# Tuning a nanobody against a four-helix bundle copper-binding protein

The target is a four-helix bundle copper-binding protein from Cyanobacteriota, and the sequence shown may be one domain of it. The site of interest is a largely helical surface, rich in charged and polar side chains, that includes a short loop.

Target sequence: MPHQINQSSIDVIVDCAVKCEHCADECIGSMPDCARLCRDCSQMCWTIAGFMSRGSQFIEQVSRACIDICETCAKECETHDNPHCQKCAEACRQSLEVFKKISTVAVGR

Starting nanobody: QVQLVESGGGLVQAEGSLRLSCLVSGDTSSAYSMGWYRQAPGKQREFVARIYKSGITSYADSVRGRFTISKDNSKKTLYLQMGSLQPEDTAVYYCRLISDEAYWGQGTQVTVSS

Numbering runs sequentially along each chain rather than by an antibody scheme, and CDR1 to CDR3 are the nanobody's binding loops. Nothing here is measured: the structures are predicted, and each outcome is inferred from a model's score for the interface. Every round makes substitutions in the running best, initially the starting nanobody, and is compared with it.

## Round 1: Y32W/S58N/I98Q

The starting nanobody has no reliable pose, so its contacts are unknown. What happens when Tyr32 in CDR1 grows to tryptophan, Ser58 in CDR2 becomes asparagine and Ile98 in CDR3 becomes glutamine?

Result: Predicted affinity is lower. The model still cannot place the binder, and no substitution can be singled out.

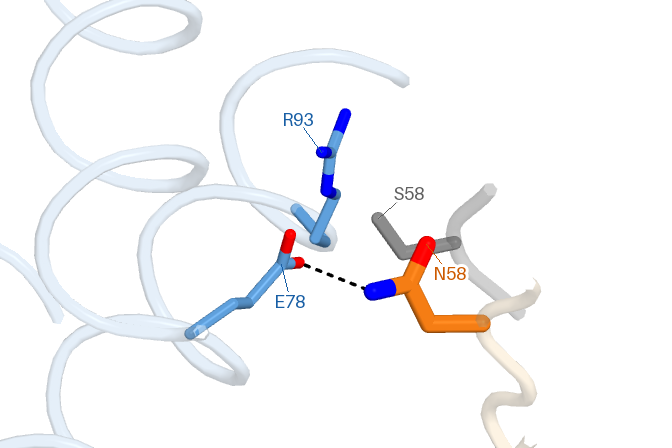
S58N is shown with target Glu78 and Arg93, with the old side chain in gray, the new one in orange and target residues in blue. In every panel, a dashed line is a polar contact in that particular model; the text goes by what most predictions agree on, which may be fewer bonds.

## Round 2: I98V

The binder's Ile98 has no established partner. What does trimming it by a methyl group, to valine, do?

Result: The variant is inferior by the score. Its pose remains uncertain, leaving no contacts to explain why.

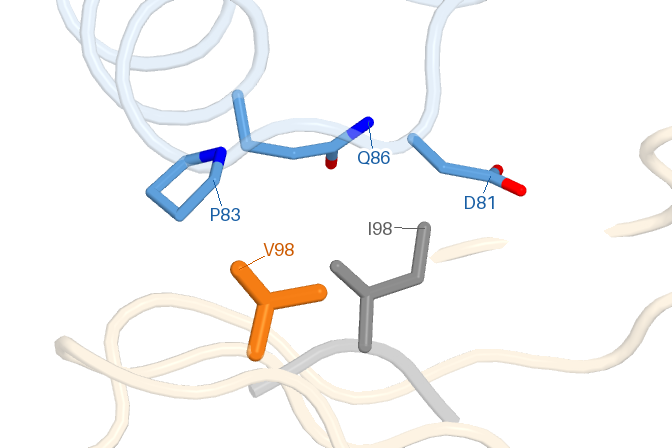
I98V is shown with target Asp81, Pro83 and Gln86.

## Round 3: Y32W

The binder's Tyr32 likewise has no known contacts. How does the larger tryptophan ring fare alone?

Result: Predicted affinity comes out lower, again without a dependable pose to interpret. The starting nanobody remains the running best.

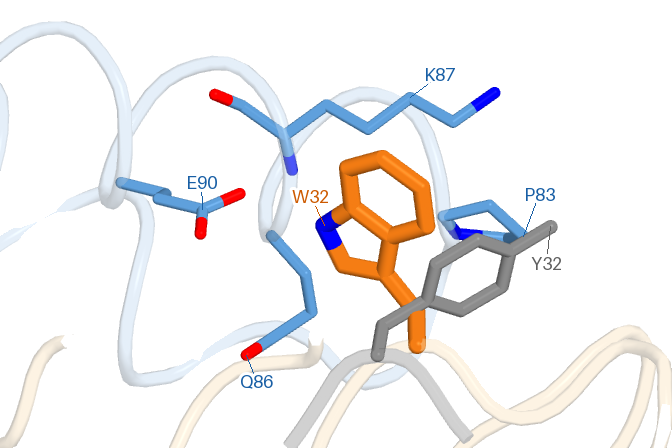
Y32W is shown with target Pro83, Gln86, Lys87 and Glu90.

## Round 4: R50N

The binder's Arg50, in CDR2, is long and positively charged, with no partner yet assigned. What if it becomes a short, neutral asparagine?

Result: Predicted affinity is far higher, and R50N is carried forward. A confident pose emerges, with Asn50 hydrogen-bonded to target Gln86. Two amides pair readily, and the shorter side chain may let the surrounding loops settle onto the target.

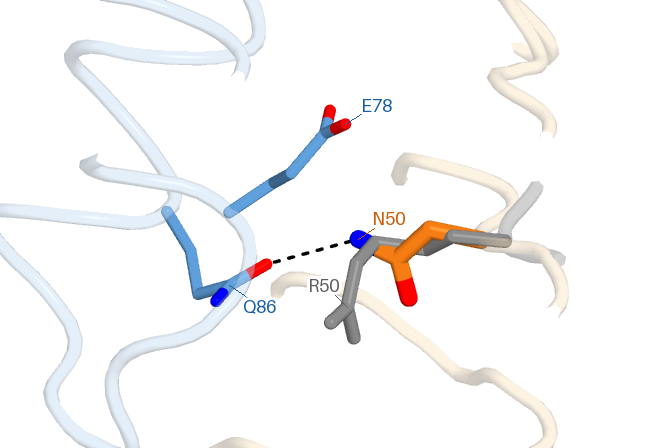
R50N is shown with target Glu78 and Gln86.

## Round 5: Y52S

The binder's Tyr52, in CDR2, hydrogen-bonds to target Glu78 and rests against Gln86, Ala89 and Glu90. How does serine, a hydroxyl without the ring, compare?

Result: It is far inferior by the score, and the pose becomes uncertain. Serine is probably too short to cover the helix or reach Glu78.

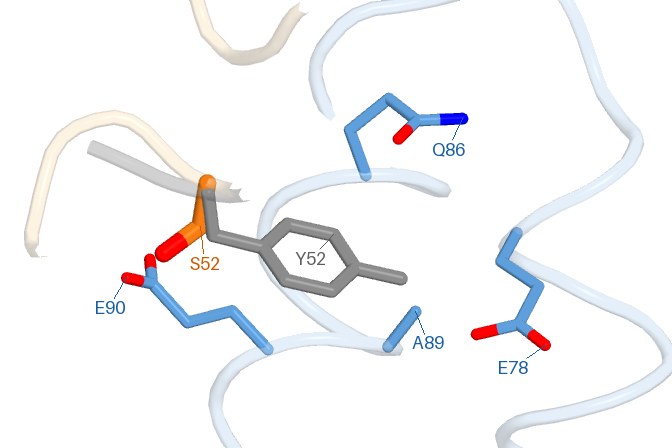
Y52S is laid onto the earlier pose, with target Glu78, Gln86, Ala89 and Glu90.

## Round 6: Y32F/Y52R/I56L

The binder's Tyr32 lies against target Pro83 and Lys87, Tyr52 spans from Glu78 to Glu90, and Ile56 in CDR2 leans on Arg93 and Gln94. What follows from phenylalanine, arginine and leucine in their respective places?

Result: Predicted affinity is much lower, with no trustworthy pose. Round 5 makes the loss of Tyr52 a suspect, but the effects cannot be separated.

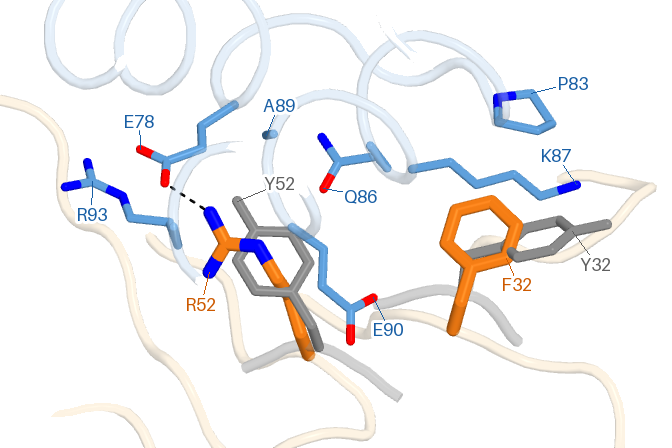
Y52R and Y32F are shown with target residues including Glu78, Pro83, Lys87 and Glu90.

## Round 7: Y32E

The binder's Tyr32 touches target Pro83 and the positively charged Lys87. What does a negatively charged glutamate do here?

Result: The design is inferior by the score. It adopts a different pose, in which Glu32 forms a salt bridge with target Lys19. That charge pair apparently does not make up for leaving the earlier arrangement.

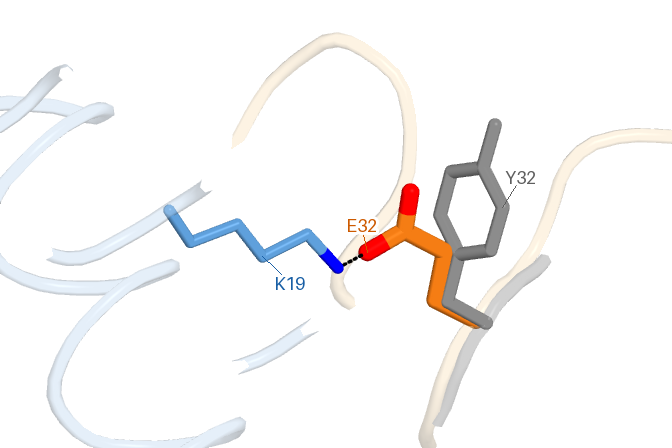
Y32E is shown with target Lys19, the old binder laid onto the new pose.

## Round 8: Y52H/T57V

The binder's Tyr52 bonds to target Glu78 and covers the neighboring helix, while Thr57 in CDR2 makes no lasting contact. How do histidine at 52 and valine at 57 fare?

Result: Predicted affinity is far lower, and the model loses confidence in the pose. Position 52 is the likelier cause, since it touches the target.

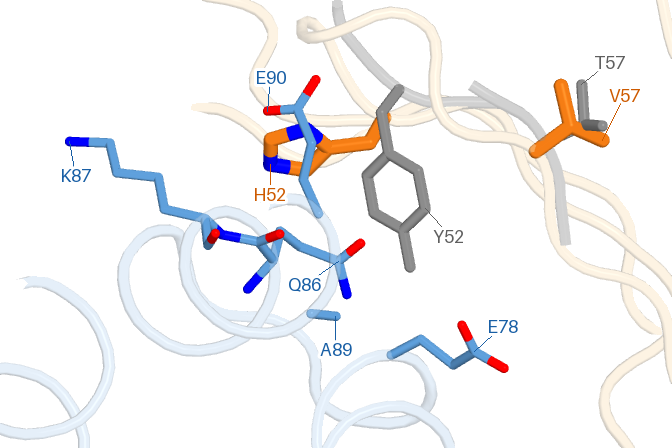
Y52H and T57V are laid onto the earlier pose, with target Glu78, Gln86, Lys87, Ala89 and Glu90.

## Round 9: I98Y

The binder's Ile98 now sits against target Asp81 and Gln86. What happens with a tyrosine ring there?

Result: The variant is greatly inferior by the score and has no settled pose. The space beside the target's loop may be too tight for a ring.

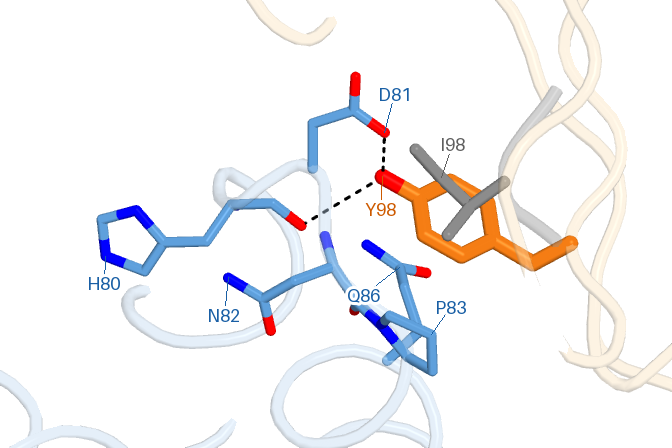
I98Y is shown with target His80, Asp81, Asn82, Pro83 and Gln86.

## Round 10: Y32V/D100E

The binder's Tyr32 rests on target Pro83 and Lys87, while Asp100 in CDR3 only grazes Pro83. What comes of a compact valine at 32 and a longer acid at 100?

Result: Predicted affinity is higher, and both substitutions are kept. Val32 touches target Gln86 as well as Pro83 and Lys87, whereas Glu100 stays peripheral. A closer fit at 32 is plausible, though this round does not isolate it.

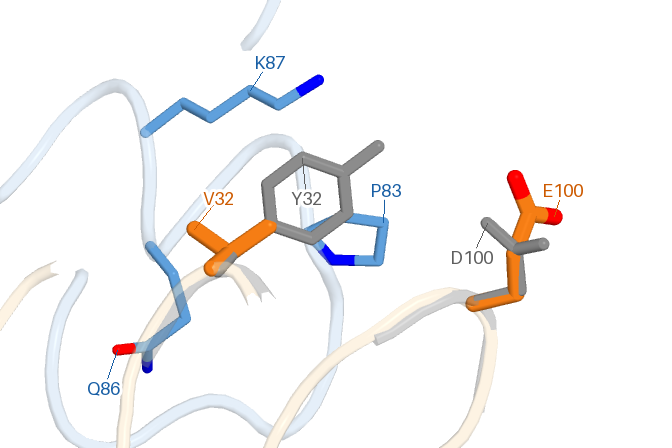
Y32V and D100E are shown with target Pro83, Gln86 and Lys87.

## Round 11: A31M/R96L/I98V

The binder's Ala31, in CDR1, has no steady partner. In CDR3, Arg96 forms a salt bridge with target Asp81 and a hydrogen bond to the Glu78 backbone, while Ile98 touches Asp81, Asn82 and Gln86. How do methionine, leucine and valine, respectively, compare?

Result: The design is superior by the score and becomes the running best. Met31 makes no steady contact, Leu96 lies against target Asp81, and Val98 meets Asp81, Pro83 and Gln86. In the binder's framework, Tyr37 gains a hydrogen bond to target Gln86, and Trp104 both bonds to and rests on Asp81. The binder's Tyr52 loses its packing against Gln86.

Smaller CDR3 side chains may let the framework approach, but the credit belongs to the set. I98V alone scored lower in round 2, in a binder without a settled pose.

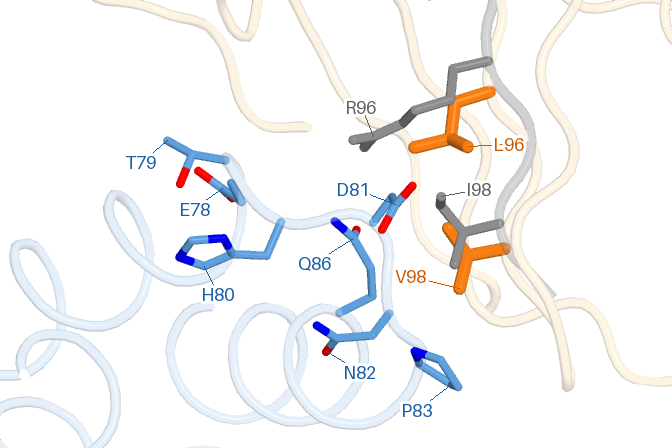
I98V and R96L are shown with target residues including Glu78, Asp81, Pro83 and Gln86.

## Round 12: Y52E/S54D

The binder's Tyr52 bonds to target Glu78 and covers Ala89 and Glu90. Ser54, also in CDR2, hydrogen-bonds to Glu90 through both backbone and side chain. What if both become acidic?

Result: Predicted affinity is much lower, and no reliable pose remains. The new negative charges would face target glutamates, so repulsion probably adds to the loss of the ring.

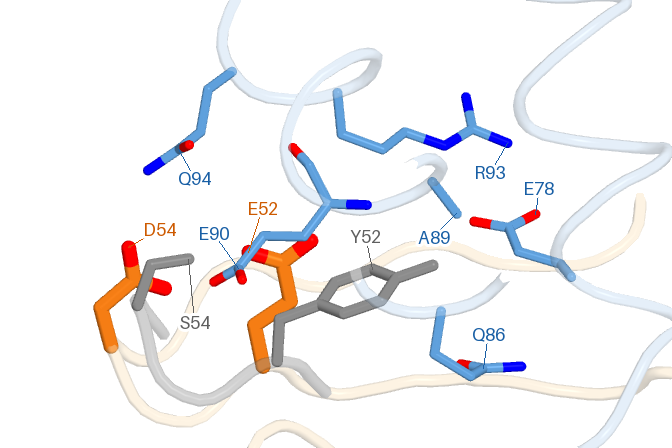
Y52E and S54D are laid onto the earlier pose, with target residues including Glu78, Ala89 and Glu90.

## Round 13: N50R

The binder's Asn50 hydrogen-bonds to target Gln86. How does the original arginine behave in the current design?

Result: It is far inferior by the score. Arg50 bonds to target Gln86 and the Glu78 backbone, and packs against Gln86. The binder's Tyr37 and Phe47 pick up target Thr79, and Tyr52 regains Gln86, but Tyr37 loses its bond to Gln86. Arginine's bulk seems to push the interface into a less favorable arrangement, despite the added contacts.

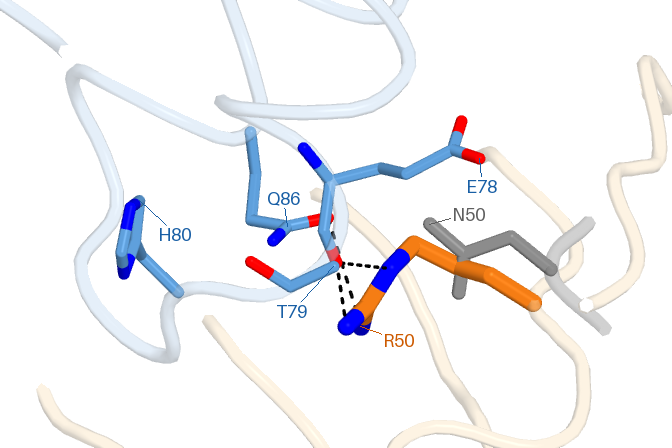
N50R is shown with target Glu78, Thr79, His80 and Gln86.

## Round 14: L96Q/V98L

The binder's Leu96 and Val98 both touch target Asp81, and Val98 also meets Pro83 and Gln86. What do a polar glutamine at 96 and a longer leucine at 98 bring?

Result: Predicted affinity ends up far lower, with an uncertain pose. Either change could disturb the fit against the target's loop.

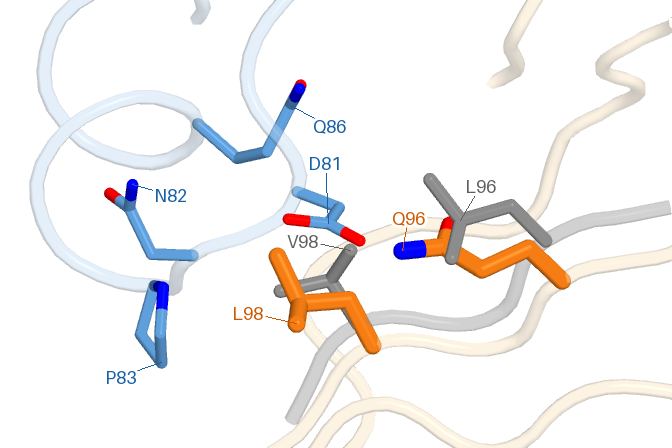
V98L and L96Q are shown with target Asp81, Asn82, Pro83 and Gln86.

## Round 15: E100D

The binder's Glu100 just brushes target Pro83. What does returning to the shorter aspartate do?

Result: Predicted affinity is essentially unchanged, and the running best keeps Glu100. Asp100 is equally peripheral, which suggests that Val32 supplied the gain in round 10.

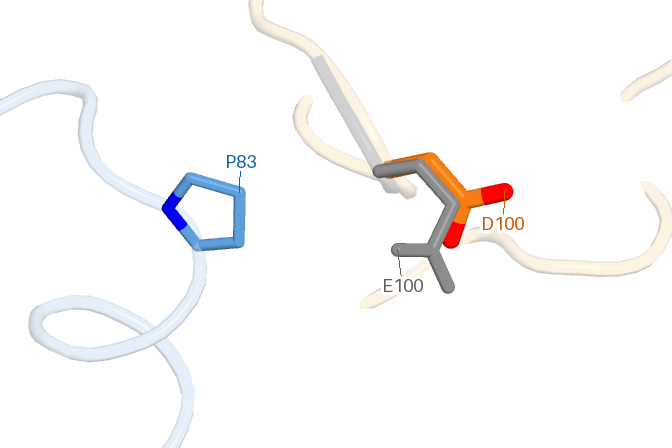
E100D is shown with target Pro83.

## Round 16: S54D

The binder's Ser54 hydrogen-bonds to target Glu90. How does aspartate fare here with Tyr52 left in place?

Result: By the score it is far inferior, and the pose is no longer dependable. Aspartate replaces a hydrogen-bond donor with a negative charge that likely repels Glu90.

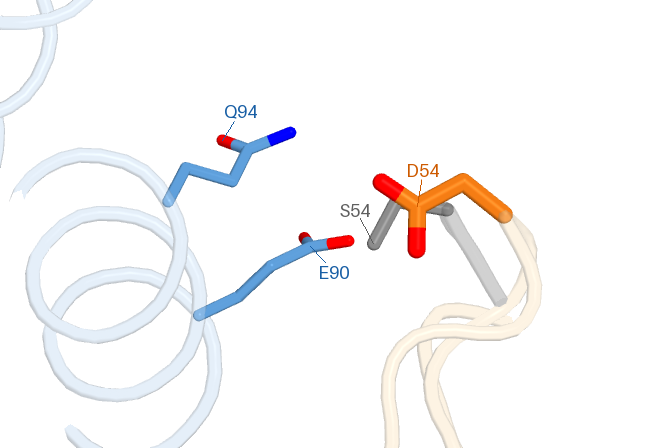
S54D is laid onto the earlier pose, with target Glu90 and Gln94.

## Round 17: S33N/V98Q

The binder's Ser33, in CDR1, hydrogen-bonds to target Gln86, and Val98 lies against Asp81, Pro83 and Gln86. What happens with a larger amide at each position?

Result: Predicted affinity is much lower. Asn33 keeps the bond to target Gln86 and packs against it, while Gln98 adds packing and a hydrogen bond to the backbone at target Asn82. The binder's Tyr37, however, loses its bond to Gln86. Crowding is possible, but neither substitution is isolated.

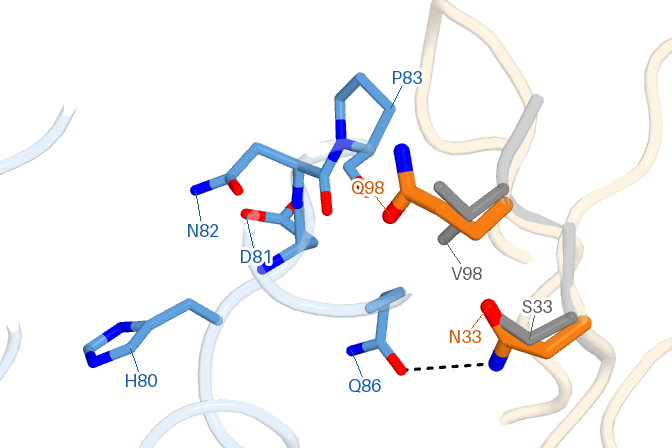
V98Q and S33N are shown with target His80, Asp81, Asn82, Pro83 and Gln86.

## Round 18: N50R/A102S

The binder's Asn50 bonds to target Gln86, and Ala102 in CDR3 touches Asp81. How does arginine at 50 fare alongside serine at 102?

Result: The pair is greatly inferior by the score. Ser102 bonds to the target's Asp81 backbone, and Arg50 brings the same new contacts as in round 13. The binder's Tyr37 loses its bonds to target Gln86 and the Glu78 backbone, and Ile56 leaves Gln94. Since N50R alone causes a large drop, Ser102's own effect is unclear.

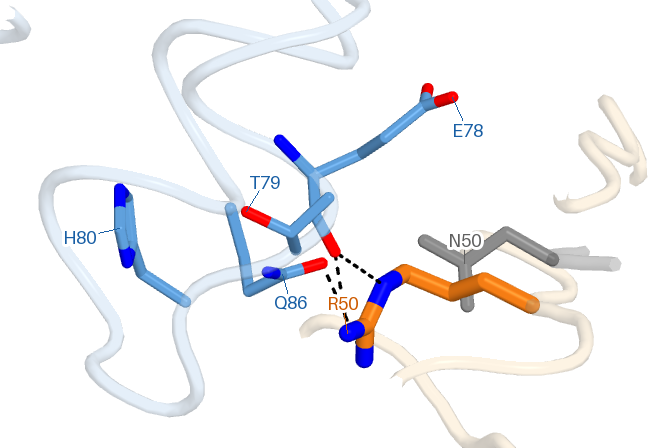
N50R is shown with target Glu78, Thr79, His80 and Gln86.

## Round 19: Y52H

The binder's Tyr52 bonds to target Glu78 and lies across Ala89 and Glu90. What does histidine, a smaller polar ring, do on its own?

Result: Predicted affinity is far lower, and the model cannot place the binder confidently. Like the other replacements tried here, histidine probably cannot match tyrosine's combination of a broad ring and a far-reaching hydroxyl.

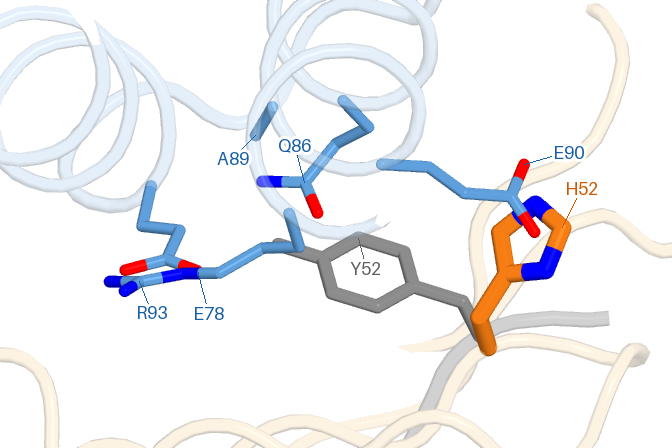
Y52H is laid onto the earlier pose, with target Glu78, Gln86, Ala89, Glu90 and Arg93.

## The best design

The best design comes from round 11 and carries A31M/Y32V/R50N/R96L/I98V/D100E. Its modelled interface is confident, and its predicted affinity is far higher than that of the start.

Final nanobody: QVQLVESGGGLVQAEGSLRLSCLVSGDTSSMVSMGWYRQAPGKQREFVANIYKSGITSYADSVRGRFTISKDNSKKTLYLQMGSLQPEDTAVYYCLLVSEEAYWGQGTQVTVSS

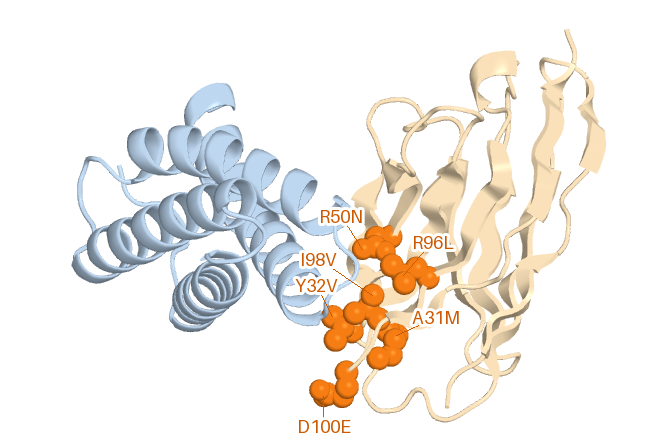
The final complex is shown with the target in pale blue, the binder in pale orange and side chains that differ from the start as orange spheres.

## What this target wants from a binder

Around target Gln86, the predictions favor neutral hydrogen-bonding partners: the binder's Ser33, Tyr37 and especially Asn50. Compact Val32 packs alongside, against target Gln86 and Lys87.

At target Glu78, Ala89 and Glu90, they favor tyrosine at binder position 52 and a small donor, serine, at 54. The loop around target Asp81 appears to suit modest nonpolar side chains, the binder's Leu96, Val98 and Ala102, with Trp104 adding a hydrogen bond. Position 100 accepts either acid.

Other modelled contacts were never tested individually. The binder's Phe47 rests on target Glu78, Ile56 on Arg93 and Gln94, Ser58 bonds to Glu78 and Arg93, and Asp61 forms a salt bridge with Lys75.

The predictions disfavor arginine at binder position 50, replacing Tyr52, a negative charge at 32 or 54, and a bulky ring at 98. On this surface they appear to reward a close overall fit more than extra hydrogen bonds or salt bridges.